Target, a bacterial CdiA-CT RNase A domain-containing protein: MDRYDRLGDEPPRFTIAGNDRAHGDIGAHTIDRHSPDIPLPRDPGAKTVEGRIYGDTGWDRPESWSYRWTDPSVMNRTVRDYVRDNWEAIRSDLAMFDTHEGRFDARHRVGEGYYNSGMYGAGPRAARYAETSFVVVRIKVVPGSDPPQPFIVTAFPSGLL

Starting minibinder, 63 residues: PIELSEERKEKIRMFARRLVPEITDEEIERVIEIFKEHGIQPSDEDDLFEIVVNVIQYVRANR

The site spans a target sheet and its neighbouring loops and helices. It offers a nonpolar patch (W65, V136, F156), basic side chains (R33, R61, R138, K140), acidic E63 and E101, and a loop bearing Y120. Binder helix 3 makes most of the contacts, while helix 1 reaches target E101 and helix 2 meets target Y120. All structures here are computed, so every effect on binding is a prediction rather than a measurement.

Trial 1. Variant N54E is predicted to be an improved binder. On helix 3, N54 hydrogen-bonds to the backbone of target S64 and W65. Glutamate gives up the W65 bond but engages both the backbone and side chain of S64, which may outweigh sitting near the like charge of target E63. N54E enters the baseline.

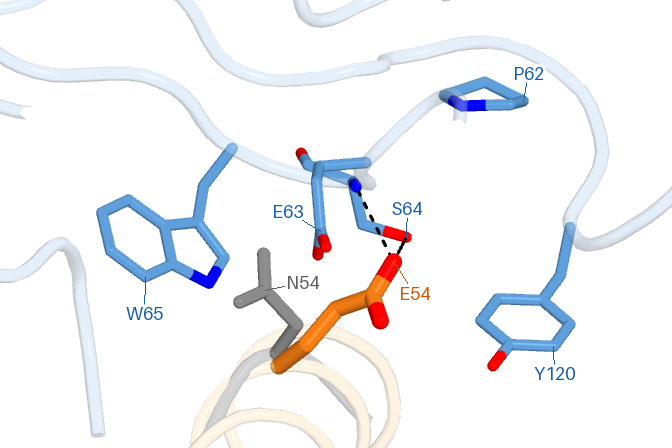
N54E beside target E63, S64 and W65, with the old side chain gray, the new one orange and target residues blue. These views use one predicted model apiece and draw its polar contacts as dashes; the discussion ignores those that don't recur across predictions.

Trial 2. Flagging Q57E: predicted to bind more tightly than the baseline. This helix 3 position keeps its contacts with target W65 and G159 and adds a hydrogen bond to target S158, whose hydroxyl plausibly suits a carboxylate. Nearby packing moves from target L161 to L160, and binder E22 gains a salt bridge to target R103. Q57E is carried forward.

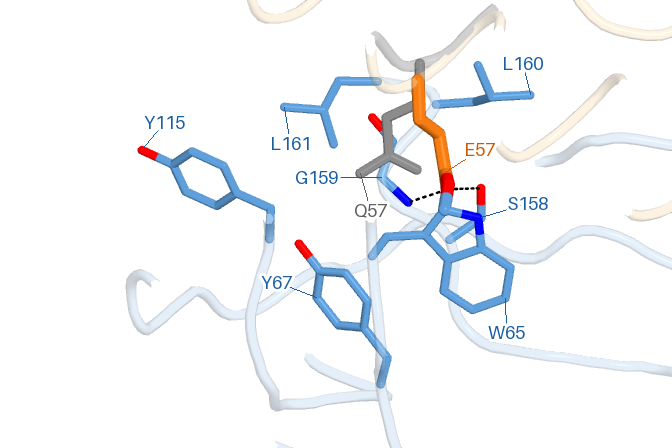
Q57E with target W65, S158, G159 and L160.

Trial 3. V53Y+V55I+A61L appears inconsequential for predicted binding. All three lie on helix 3. Y53 keeps valine's contacts with target V136 and F156, reaches W65 and L161, and hydrogen-bonds to S158 and the G159 backbone. I55 stays against target Y120, and L61 newly meets target Y115. Contacts lost by binder L19 may offset these gains. The baseline stays.

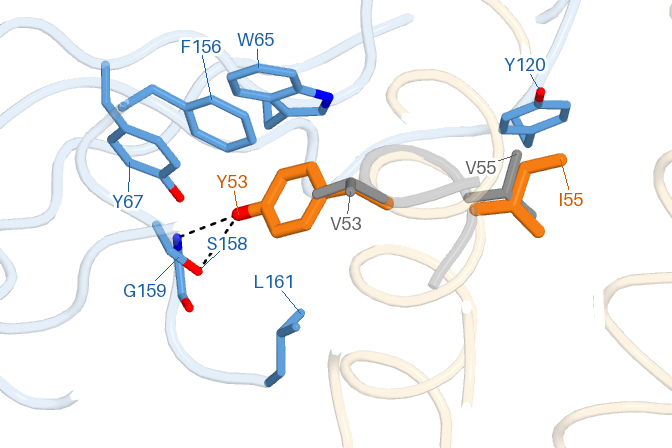
V53Y and V55I with target W65, Y120, F156 and S158.

Trial 4. Computed D46S+V53A+E57P against the baseline; the outcome is negative for binding. S46 loses the salt bridges to target R138 and K140, A53 retains only target V136, and P57 drops the hydrogen bonds to target S158 and G159. Proline may also distort helix 3, and the binder shifts on the site. None is kept.

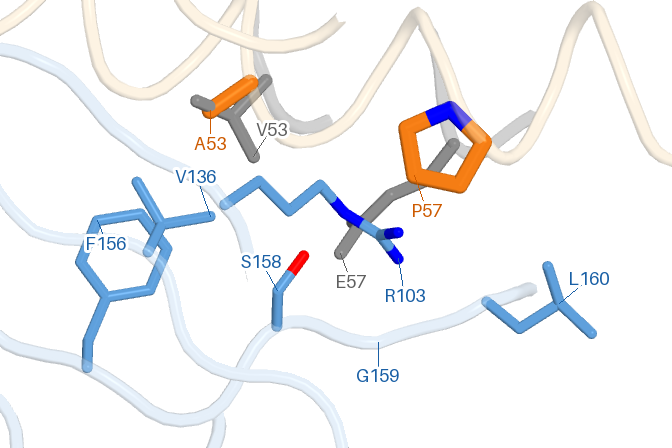
E57P and V53A near target V136, F156 and L160, with the old binder laid onto the new pose.

Trial 5. The E50A change seems to hurt predicted binding badly. From the middle of helix 3, E50 hydrogen-bonds to target H29 and T154 and pairs with target R33. Alanine makes no lasting contact, which suggests this polar network is an anchor. E50 stays.

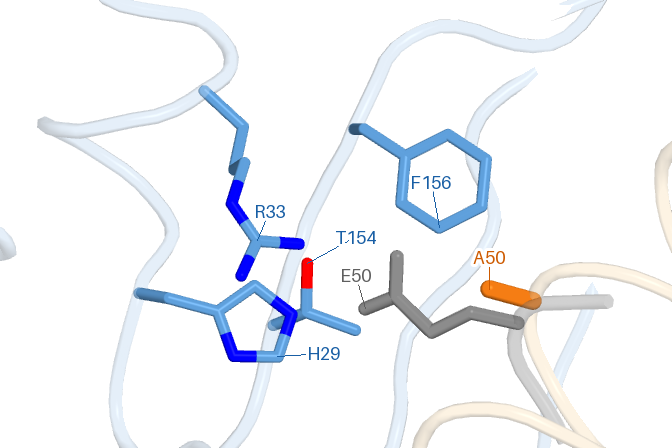
E50A with target H29, R33 and T154.

Trial 6. Predicted affinity after D46Y: greatly reduced. Early in helix 3, D46 bridges target R138 and K140. Tyrosine lies against target G27, K140 and V153 and hydrogen-bonds to the I26 backbone, but these contacts apparently cannot replace the charge pairing. The change is dropped.

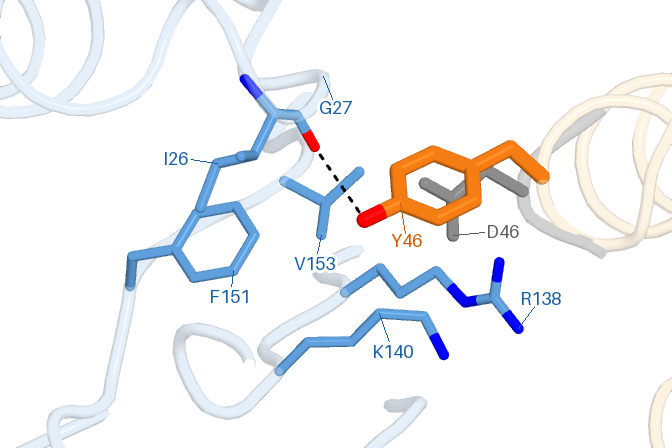
D46Y with target I26, R138, K140 and V153.

Trial 7. Variant D47W+E54N+R60F is modelled as a severely compromised binder. W47 rests against target R61 where aspartate formed a salt bridge. N54 undoes the first gain, losing side-chain hydrogen bonds to target S64 and Y120. F60, like the arginine, only grazes target L161. Either polar loss could contribute, and the baseline holds.

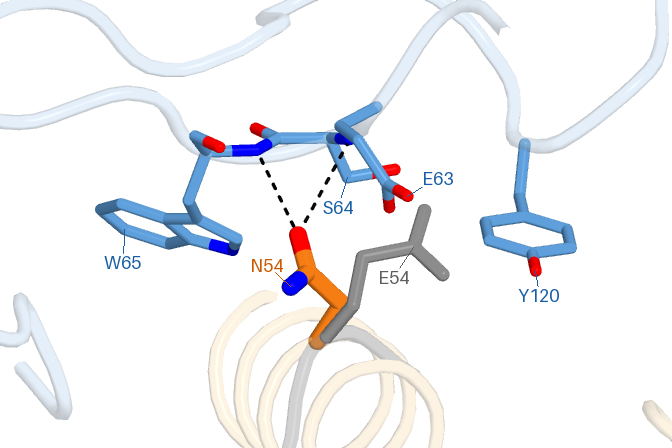
E54N with target E63, S64, W65 and Y120.

Trial 8. Flagging L19A: expected to bind far more loosely than the baseline. On helix 1, L19 sits against target V136 and L160, and its backbone hydrogen-bonds to target R103. With alanine, the binder cannot be placed reliably. The leucine's bulk may seat helix 1 on the target or support the binder's own fold. L19 stays.

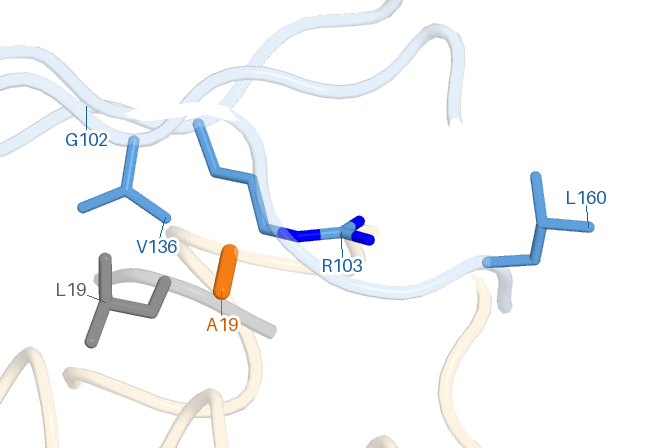
L19A with target R103, V136 and L160.

Trial 9. E45Q+F49R+E54L appears strongly detrimental to predicted binding. In the baseline, E45 pairs with target R138, F49 covers target E101, V136 and R138, and E54 hydrogen-bonds to target S64 and Y120. The variant has no dependable placement. Removing an acid and adding a positive charge near R138 is one possible cause. All three are dropped.

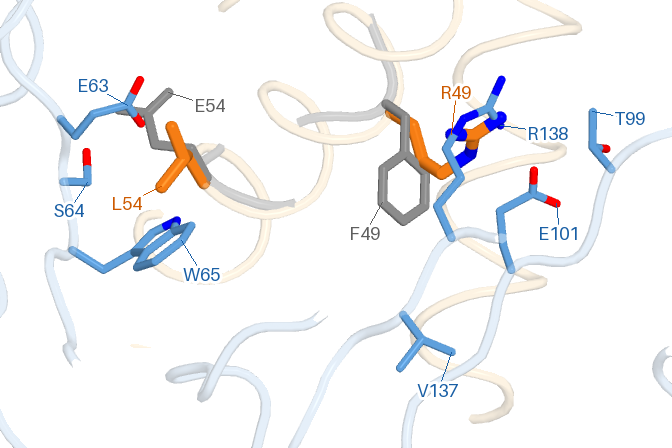
E54L and F49R near target S64, E101 and R138, with the variant laid onto the earlier design's pose.

Trial 10. Computed D46Q against the baseline; the outcome is strongly negative for binding. Glutamine touches target H29 and V153 and hydrogen-bonds to R138, but forms neither of aspartate's salt bridges. A neutral hydrogen bond seems a poor substitute here, so D46 remains.

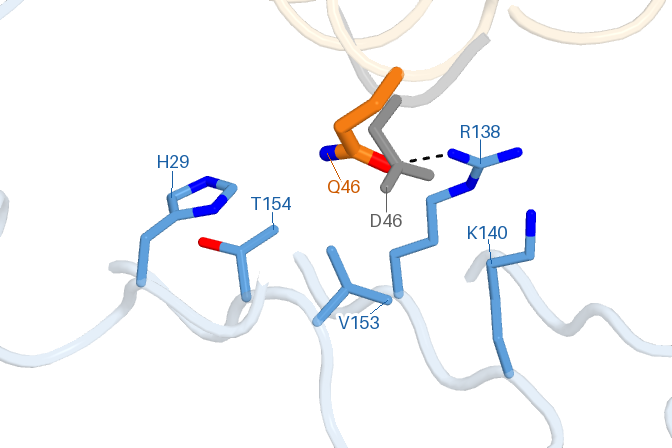
D46Q with target H29, R138, K140 and V153.

Trial 11. The D46N change seems to do great harm to modelled binding. Asparagine is nearly aspartate's size, still touches target V153 and hydrogen-bonds to target R138. With shape preserved and the salt bridges gone, this is the clearest sign that the position needs its negative charge. The change is dropped.

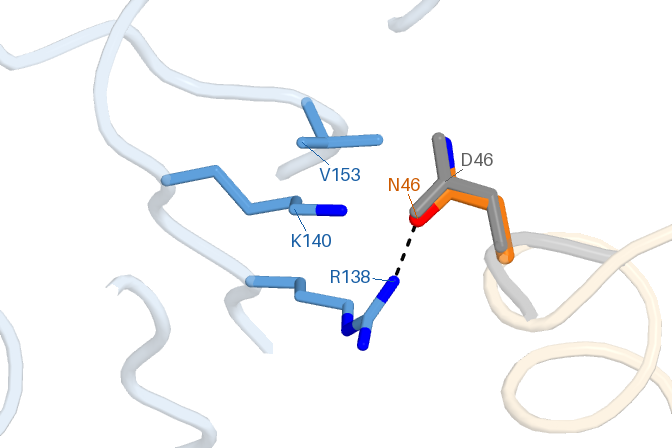
D46N with target R138, K140 and V153.

Trial 12. Expected affinity after R18H: sharply reduced. R18 ties helix 1 to target E101 through a salt bridge. The shorter, mostly neutral histidine touches E101 and bonds to its backbone instead, while binder L19 loses contact with target V136. The missing charge pair is the likely cause. R18 stays.

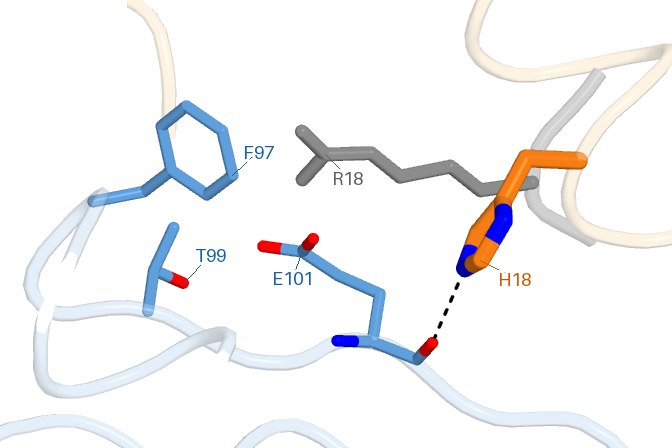
R18H with target F97, T99 and E101.

Trial 13. Variant E45A is predicted to be a much weaker binder. At the start of helix 3, the salt bridge to target R138 gives way to a glancing contact, and binder L19 and V20 also lose contacts. R138 appears to favor having both binder acids, E45 and D46, nearby. The baseline is unchanged.

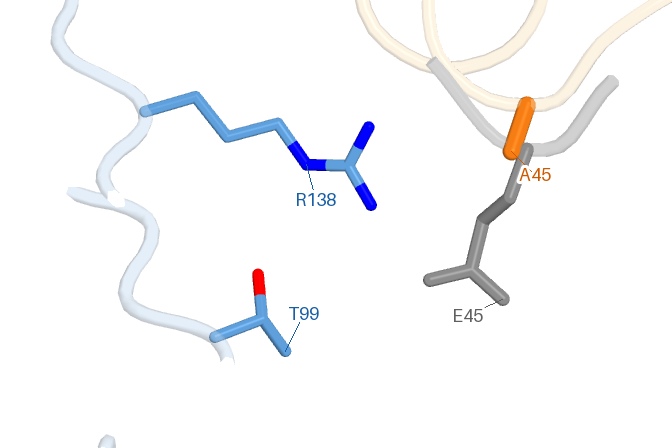
E45A with target T99 and R138.

Trial 14. Flagging L19R+F49L+E50R: predicted to be far looser than the baseline. No trustworthy bound arrangement emerges, leaving only the old contacts to reason from. L19 and F49 both cover target V136, so a charge and a smaller side chain may spoil that packing. R50 could also repel target R33, the glutamate's partner. None is kept.

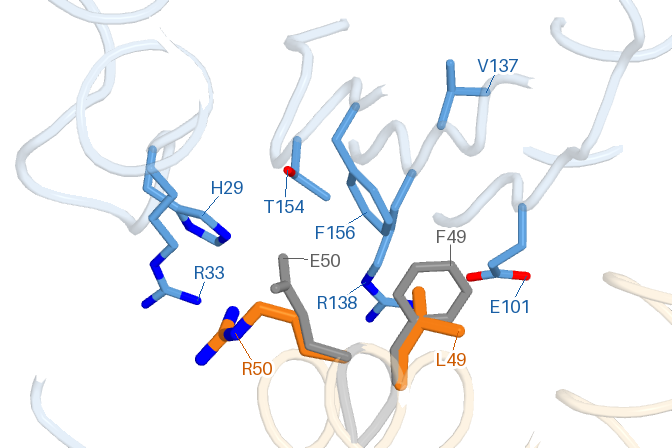
E50R and F49L near target H29, R33 and R138, with the variant laid onto the earlier design's pose.

Trial 15. P21Q+E50L+E57V appears highly detrimental to computed binding. L50 touches target F156 but abandons the H29, R33 and T154 network. V57 stays against target W65 and L160 without glutamate's hydrogen bonds. Binder loop position 21 loses only a faint contact with target R103. Nonpolar packing seems not to repay the polar losses, and the set is dropped.

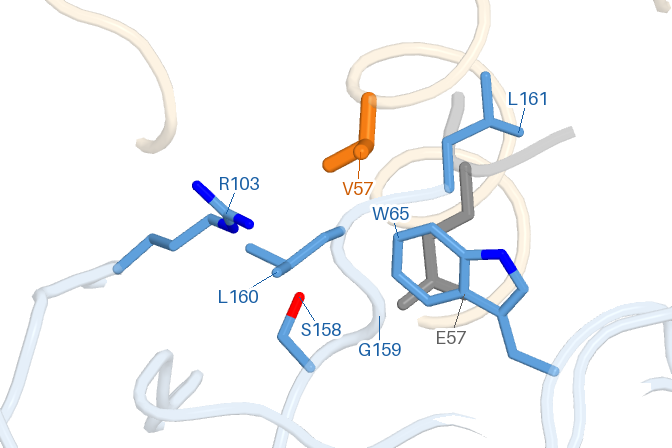
E57V with target W65, S158, G159 and L160.

Trial 16. Computed H38W+I40L+E57S against the baseline; the outcome is negative for binding. H38 on helix 2 and I40 in the following loop both lean on target Y120, and neither replacement holds that contact. S57 hydrogen-bonds to target W65 but no longer reaches S158 or G159. The effects cannot be separated, and the baseline stays.

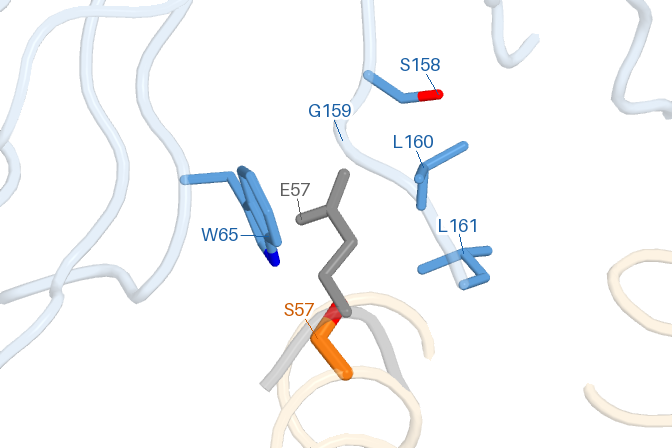
E57S with target W65, S158 and G159.

Trial 17. The V53Q+V55I+E57A combination seems to hurt predicted binding severely, and its position on the target is uncertain. Q53 puts a polar amide where valine met target V136, F156 and L160, while A57 cannot make glutamate's hydrogen bonds. Both look likelier causes than the conservative V55I beside target Y120. None is carried forward.

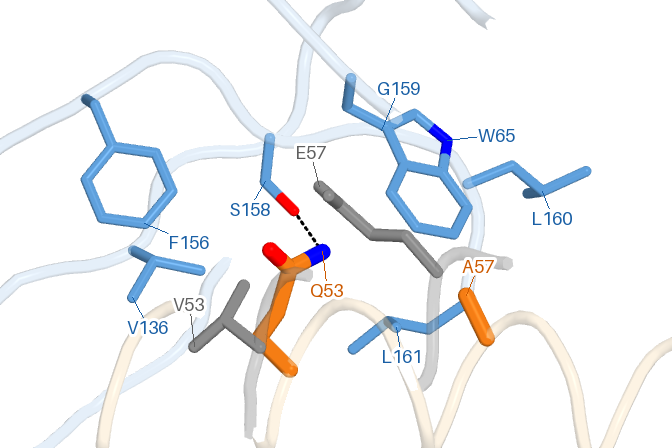
V53Q and E57A with target W65, V136, F156 and S158.

Trial 18. Predicted affinity after D47E+I51K+V53Y: improved. On helix 3, the longer E47 switches its salt bridge from target R61 to R33. K51 trades isoleucine's packing against target R61 for a salt bridge with target E63, perhaps easing the repulsion felt by binder E54. Y53 again spreads over target W65, V136 and F156 and bonds to S158 and G159. V53Y brought no net gain with different partners in trial 3, so the credit belongs to the set. All three join the baseline.

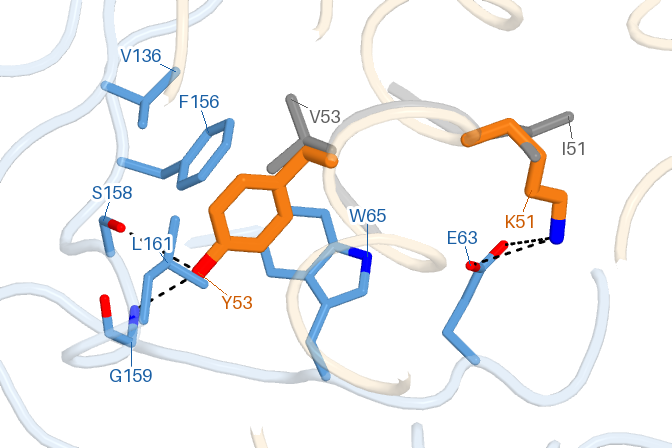
V53Y and I51K with target E63, W65, F156 and S158.

Trial 19. Variant E45D+E54D+R60W is modelled as a compromised binder. The shorter D45 loses the salt bridge to target R138, whereas D54 keeps hydrogen bonds to target S64 and Y120. W60 meets target L160 but gives up arginine's bond to the L161 backbone. The losses at 45 and 60 are plausible causes, though neither is isolated. The baseline stays.

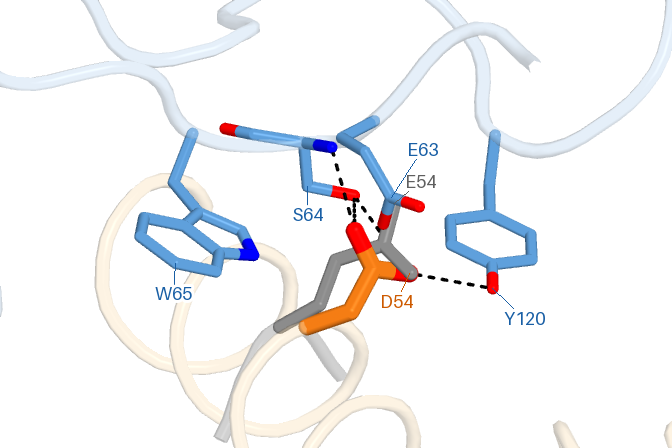
E54D with target E63, S64, W65 and Y120.

The best design is the trial 18 variant, which carries D47E+I51K+V53Y+N54E+Q57E. It is predicted to bind far better than the start, with a confidently modelled interface.

Final sequence: PIELSEERKEKIRMFARRLVPEITDEEIERVIEIFKEHGIQPSDEDELFEKVYEVIEYVRANR

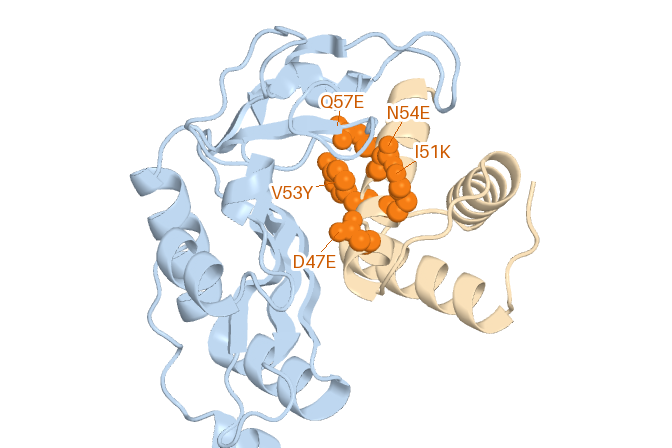
The whole final complex, with the target pale blue, the binder pale orange and side chains that differ from the start as orange spheres.

Against this target, the predictions favor a binder helix that presents acids to the basic patch: E45 and D46 for target R138, D46 also for K140, and E50 for H29 and R33. Further along, glutamates at binder positions 54 and 57 do better than the starting amides, accepting hydrogen bonds from target hydroxyls (S64, Y120 and Y67 in the final design). Helix 1 is best served by arginine at 18, opposite target E101, and leucine at 19, against target V136.

With support only from combined changes, the predictions also favor E47, K51 and Y53 together, an aromatic F49 on the target sheet, and H38 and I40 around target Y120. They argue against neutralizing binder positions 45, 46 or 50, even with a near match in shape such as D46N, against trimming L19, and against trading an anchoring salt bridge for extra packing or a neutral hydrogen bond.